# A nanobody and a methionine loop on a thioredoxin-like fold

A methionine sits in a surface loop of our target, a thioredoxin-like fold domain-containing protein from the Terrabacteria group. Its flexible, greasy side chain marks the site where a nanobody is modelled to dock. Every structure and binding outcome here comes from computation, and none has been measured.

The target sequence: MNIKALGGCCAKSTQNFYNIKEAVQRMGLDVEVEQVSDTNEILNYGVMSTPGLVINDRAVSVGKLLSVEDAMALIKRYQGQSVEK

The starting nanobody: QVQLQESGGGLVQPGGSLRLSCAASGFTISDYDTSWVRQAPGEGREWVSGIFVGEDSIDYADSVKGRFTIARDNVKNTLYLLMDSLKSDDTAVYYCAKQDPPRGYVGPYGSISWGQGTQVTVSS

The predicted pose of the binder on its target:
């Protein structure tokens, strides 16, 4: 599983990154949250409005500062929704 | 149907100026985050400038700050990029882009709607 916080330049993006890290910690997940600040990489996810959240290479939030609770809900939804092919 | 149509590109000398236009149809431009993105031959895309409707804020890539100005006309439903002090490094196809989904939508799918692009060439 990979989790990426998109955006790195402003207070909203920084807060979003920390809120996602807190969510991962509260859920007891052994996952490192990557912060992506490279514009071309962010665009390759189909996102130009930061902050964003990517779970397993799929953008699941765009242009929204997520609360810790919102991030936990999204991680639960997309972490546990994978069915064997 | 959603369309973005860029115009105003051309050939200019270094130090010259151009104004790019992106006429939007099929959606209200003020409801969506919109940007200019450029791509030089053989290179990746570079985000240039954007208008973010949630905060009503504007931002620029460091490479264009102080030389380019983004503007939006909500009556004409059009996005503009005013380019001054153009350099050869600014040569690229310039695309208008719209962030989908609109602000406030919650869903698993982020995507970008692109125009066809307008060529800007800066050479002596």
């Amino acid at each position: 599983m990979n989790i990426k916080a998109l955006g790195g330049c402003c207070a909203k993006s920084t807060q979003n990154f920390y809120n996602i890290k807190e969510a991962v910690q509260r859920m007891g997940l052994d996952v490192e949250v990557e912060q992506v600040s490279d514009t071309n990489e962010i665009l390759n996810y189909g996102v130009m409005s930061t902050p964003g959240l990517v779970i397993n290479d799929r953008a699941v939030s765009v242009g929204k500062l997520l609360s810790v609770e919102d991030a936990m809900a999204l991680i639960k939804r997309y972490q546990g929704q994978s069915v064997e092919k | 149907q959603v369309q973005l149509q860029e115009s105003g590109g051309g050939l200019v000398q270094p130090g010259g100026s151009l104004r790019l236009s992106c006429a939007a149809s099929g959606f209200t431009i003020s409801d969506y985050d919109t940007s200019w993105v450029r791509q030089a031959p053989g290179e990746g895309r570079e985000w240039v400038s954007g208008i973010f409707v949630g905060e009503d804020s504007i931002d620029y890539a460091d490479s264009v700050k102080g030389r380019f100005t983004i503007a939006r006309d909500n009556v004409k439903n059009t996005l503009y990029l005013l380019m001054d002090s153009l350099k050869s490094d600014d040569t690229a196809v310039y695309y208008c882009a719209k962030q989908d989904p609109p602000r406030g939508y919650v869903g698993p799918y982020g995507s970008i709607s692109w125009g066809q692009g307008t060529q800007v060439t800066v050479s002596s």

Numbering runs sequentially along each chain, not by an antibody scheme. The methionine is target M48, in the loop from G46 to S49. The site also includes a helix carrying N40, L43 and N44, a strand from R58 to V62, and a second helix with R77 and Y78.

Each round makes one or two mutations in the baseline, the best design so far.

## CDR3 and CDR1 around the methionine loop

Could Y109->T cost the binder some of its grip on the target? No, the predicted grip stays about as before, and the baseline stands. This CDR3 tyrosine only grazes target A59, while the threonine makes a backbone-to-backbone hydrogen bond with it. That bond uses no side-chain atoms and brings no evident gain.

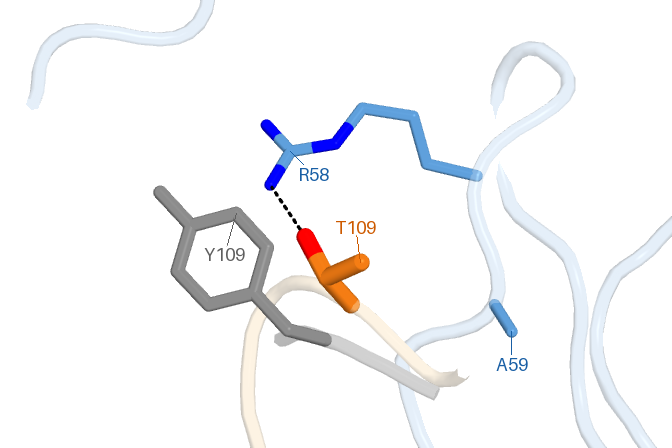
Y109->T beside target R58 and A59, with the old side chain in gray, the new one in orange and target residues in blue. In every panel, a dashed line is a polar contact in that particular model; the text counts only contacts that most of the models share.

Is S111->F worth making? Not for binding, where little change is expected, so serine stays. Either residue at this CDR3 position hydrogen bonds through its backbone to the backbone of target G46, and the ring adds no packing.

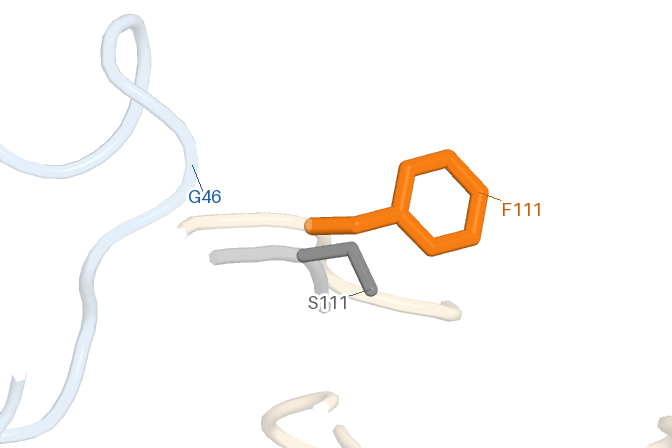
S111->F next to target G46.

Would dropping D33->K from the panel mean missing a better binder? No, predicted binding declines, so it can go. The CDR1 aspartate hydrogen bonds to target S49, whereas the lysine variant cannot be placed reliably. A long, positive side chain may fit poorly where a short, negative one sat.

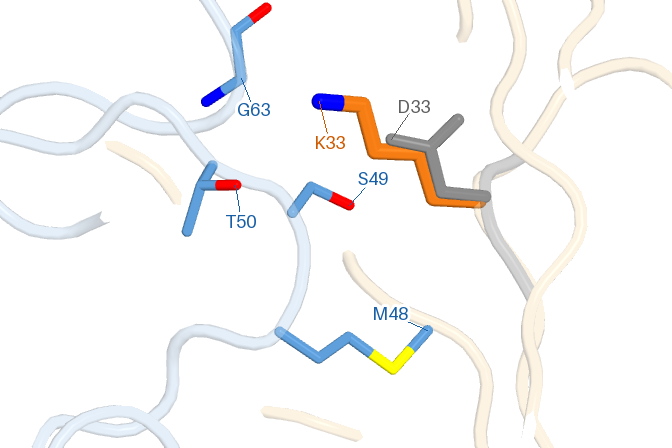
D33->K laid onto the earlier design's pose, near target M48, S49, T50 and G63.

Could D33->I loosen the binder's hold? Yes, the modelled hold weakens, and aspartate stays. Isoleucine's side chain cannot hydrogen bond to target S49, and the docking is again uncertain. With two such different replacements faring worse, aspartate's size and polarity may both matter.

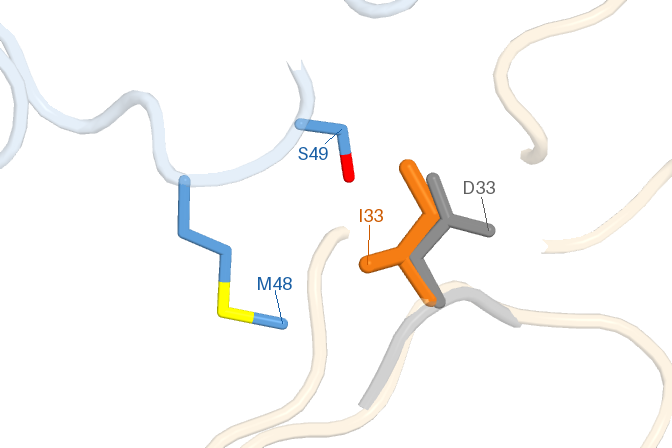
D33->I overlaid on the earlier design's pose, with target M48 and S49.

## CDR3 between loop and strand

What about G110->Y, is it worth it? Probably, yes: a gain in binding is predicted, and this becomes the baseline. The CDR3 glycine only brushes target Y45, G46 and A59, while tyrosine lies against A59, V60, S61 and V62. A broad ring covering this largely nonpolar strand plausibly explains the gain. It comes even though binder A97 loses its packing against target M48, and binder S111 its backbone bond to target G46.

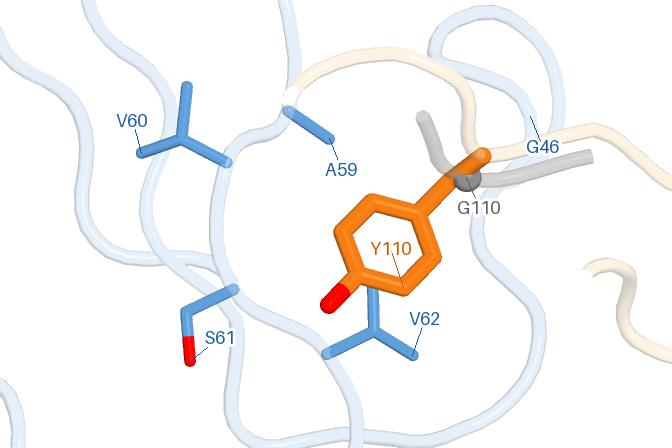
G110->Y with target G46 and the strand from A59 to V62.

Would skipping A97->M mean passing up a better binder? No, predicted binding falls sharply, so alanine stays. At the base of CDR3, A97 now makes only glancing contact with target M48, and the methionine variant has no dependable docked structure. A second methionine might seem a natural partner, but there may be too little room for it.

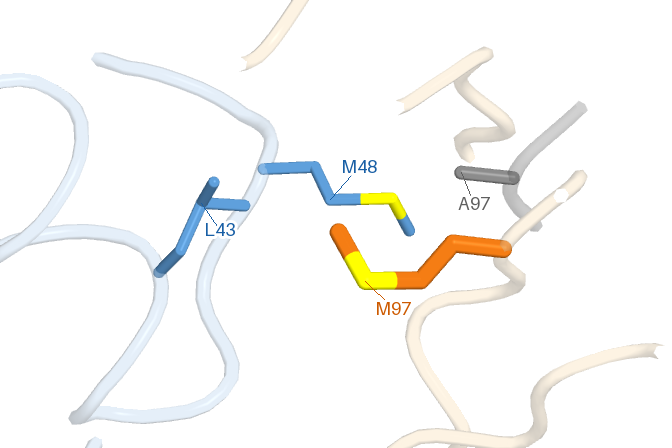
A97->M near target L43 and M48.

Could Q99->P cost the binder some grip? Yes, the computed grip loosens, and the mutation is set aside. This CDR3 glutamine hydrogen bonds to the backbone of target G46, M48 and S49, and rests against M48 and V62. Proline has no hydrogen-bond donor and restricts its own backbone, either of which could explain why no convincing pose emerges.

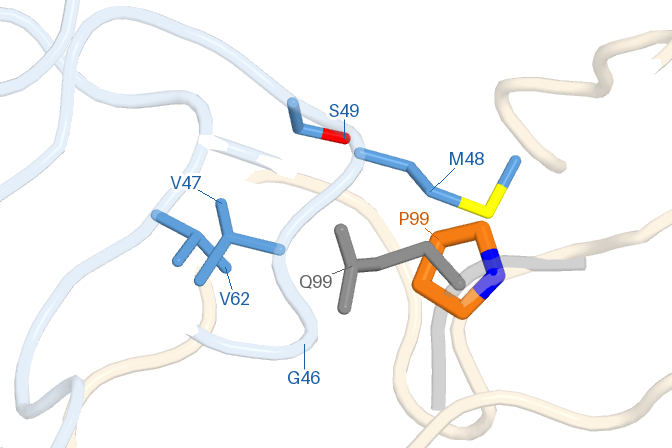
Q99->P with target G46, V47, M48, S49 and V62.

Is there anything to gain from S111->G? Not for binding, which is predicted to stay about level, so the baseline holds. Serine and glycine both just skim target G46. Together with the phenylalanine result, this suggests that the side chain here contributes little.

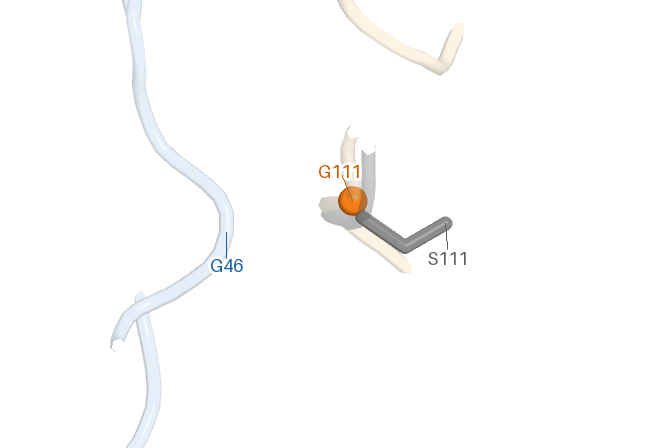
S111->G beside target G46.

## CDR3 along the strand and the second helix

If V106->W were left off the panel, would a better binder be missed? Yes, it is predicted to bind better, and it joins the baseline. The valine lightly touches target V60 and L74, whereas the tryptophan's backbone hydrogen bonds to target Q81. Binder P108 gains packing against target R77 and a backbone hydrogen bond to Y78, and framework R45 of the binder gains a bond to the backbone of target N40.

The bulky residue may help by changing how CDR3 settles against the helix. Binder D33 and Q99 both lose their hydrogen bonds to target S49, so those bonds appear dispensable in this pose.

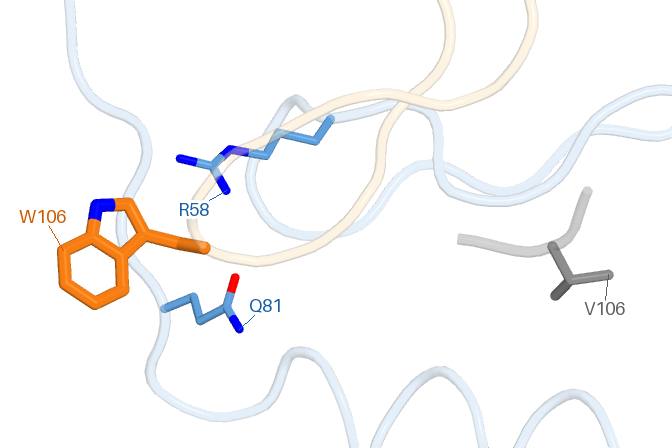
V106->W with target R58 and Q81, the old binder laid onto the new pose.

Might Y110->S weaken the binder's hold? Yes, the predicted hold slackens, and tyrosine stays. Both residues contact target A59 and share a backbone-to-backbone bond with it, but serine gives up V60, S61 and V62 while adding a hydrogen bond to the G46 backbone. Binder P108 also loses its contacts with target R77 and Y78.

The two bonds to target S49 return, and binder P102 settles against target V60, yet these do not make up the difference. Covering the strand and helix seems to count for more than extra polar contacts at the loop.

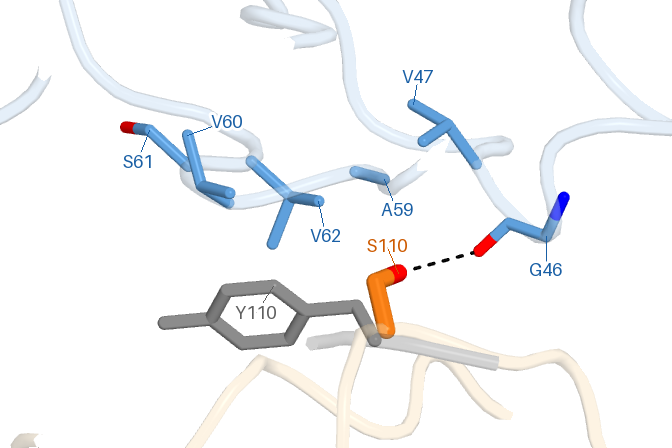
Y110->S with target G46, V47 and A59 through V62.

## Across the three CDRs

Are S35->I and Q99->Y worth making together? Probably not: binding is predicted to fall steeply, and neither is kept. In the baseline, S35 of CDR1 sits against target M48, while binder Q99 bonds to the backbone of target G46 and M48 and touches V62. The double mutant finds no trustworthy pose. Two larger side chains may crowd the loop, though the blame cannot be divided between them.

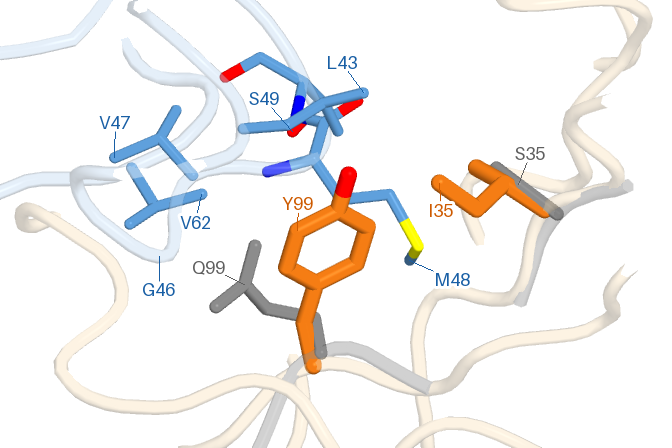
S35->I and Q99->Y laid onto the earlier design's pose, with target L43, G46 through S49, and V62.

Would passing over Y109->T on the current baseline mean missing a better binder? No, it is expected to bind about the same, and tyrosine remains. This time both residues lean against target R58, so that contact apparently does not need a ring.

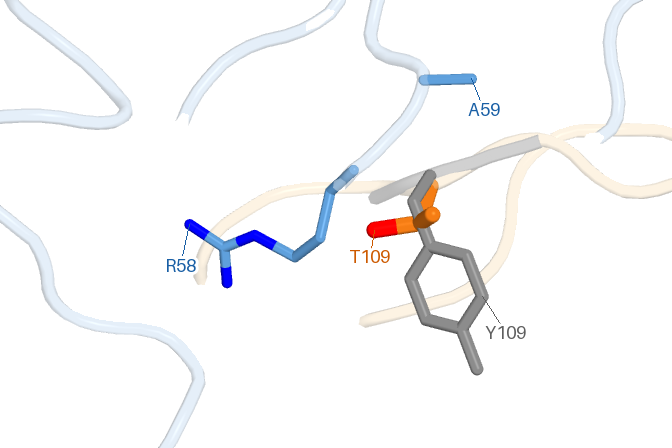
Y109->T alongside target R58 and A59.

Could G54->S cost any grip? No, the modelled grip is essentially unchanged, and the baseline stays. Neither residue at this CDR2 position keeps up a contact with the target, which fits the neutral result.

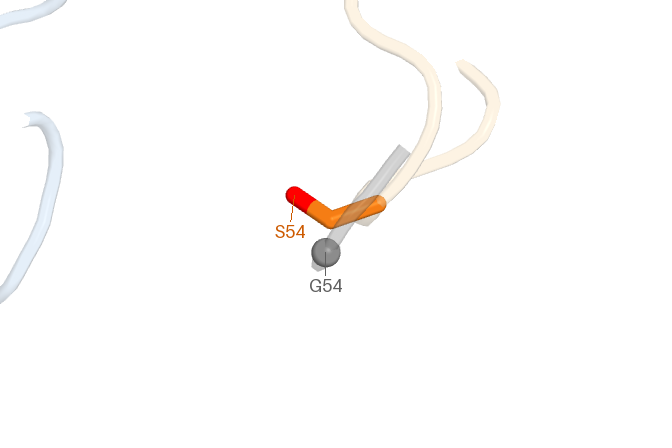
G54->S, with no target residue close enough to draw.

Is pairing D33->G with S111->R worthwhile? Probably not: a large drop in binding is predicted, and both are discarded. Binder D33 now only grazes target M48 and S49, and binder S111 only grazes target G46, yet the variant cannot be docked with confidence. Such faint contacts do not explain the loss. Glycine might loosen CDR1, or arginine might be hard to accommodate, but neither is tested alone.

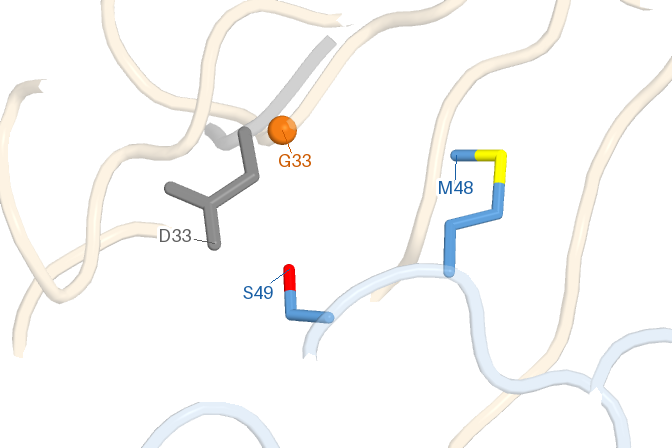
D33->G near target M48 and S49.

Would dropping I112->Q mean losing a better binder? No, computed binding declines steeply, so isoleucine stays. This CDR3 residue nestles against target L43, G46, V47 and M48, and the glutamine variant has no reliable pose. A polar amide is probably a poor substitute in so greasy a patch, where it would shed water with little in return.

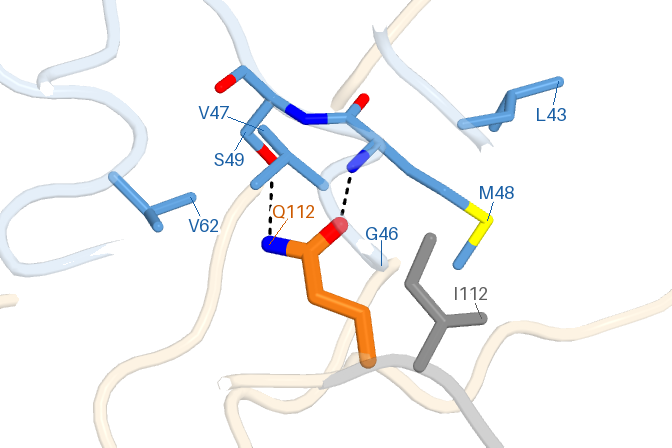
I112->Q among target L43, G46 through S49, and V62.

Could S57->T and P102->S together cost the binder some grip? No, the predicted grip tightens, and both enter the baseline. Neither position 57 in CDR2 nor 102 in CDR3 has a lasting target contact, before or after. Elsewhere, binder W106 gains packing against target Y78, while binder P108 loses its packing against target R77. The contacts do not clearly explain the gain, and neither mutation can take the credit alone.

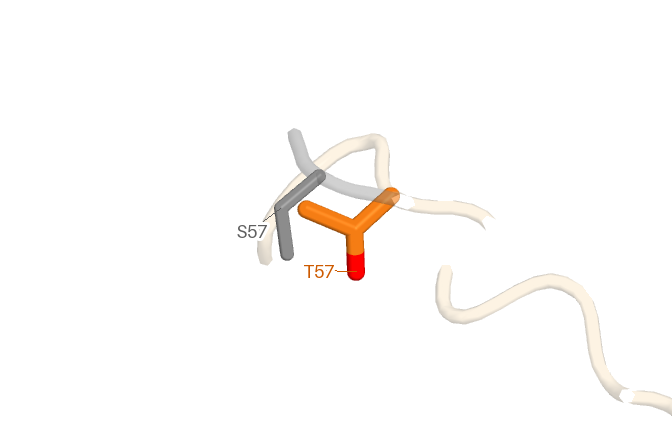
S57->T, with no target residue near enough to show.

## The whole interface

The best design carries S57->T, P102->S, V106->W and G110->Y. It is predicted to bind far better than the starting nanobody, with moderate confidence in the modelled interface.

Its sequence: QVQLQESGGGLVQPGGSLRLSCAASGFTISDYDTSWVRQAPGEGREWVSGIFVGEDTIDYADSVKGRFTIARDNVKNTLYLLMDSLKSDDTAVYYCAKQDPSRGYWGPYYSISWGQGTQVTVSS

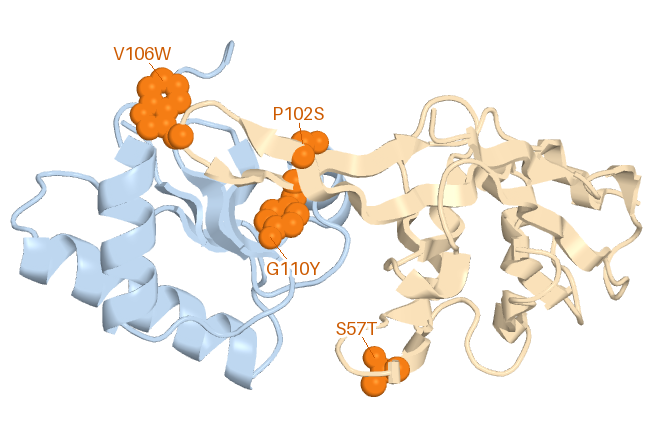
The final complex, with the target in pale blue, the binder in pale orange and the side chains that differ from the start as orange spheres.

At the target's methionine loop, the predictions favor a hydrophobic side chain at binder position 112 and a glutamine at 99, whose amide can bond to the loop's backbone. Along the strand they favor a broad ring at binder 110, where tyrosine beats both glycine and serine. Near the second helix they prefer tryptophan to valine at binder 106, where it ends up against target Y78, G80 and Q81. Binder R45 and W114 meet the first helix and binder F52 meets target S49, but no mutation tests these three.

Binder positions 54, 109 and 111 tolerate the single mutations tried, without predicted benefit. The predictions favor keeping binder A97 small and D33 as aspartate, retaining T57 and S102 as a pair and, less certainly, leaving S35 alone. Above all, they argue against adding bulk beside target M48, putting a polar group in place of binder I112, or taking the ring off the target's strand.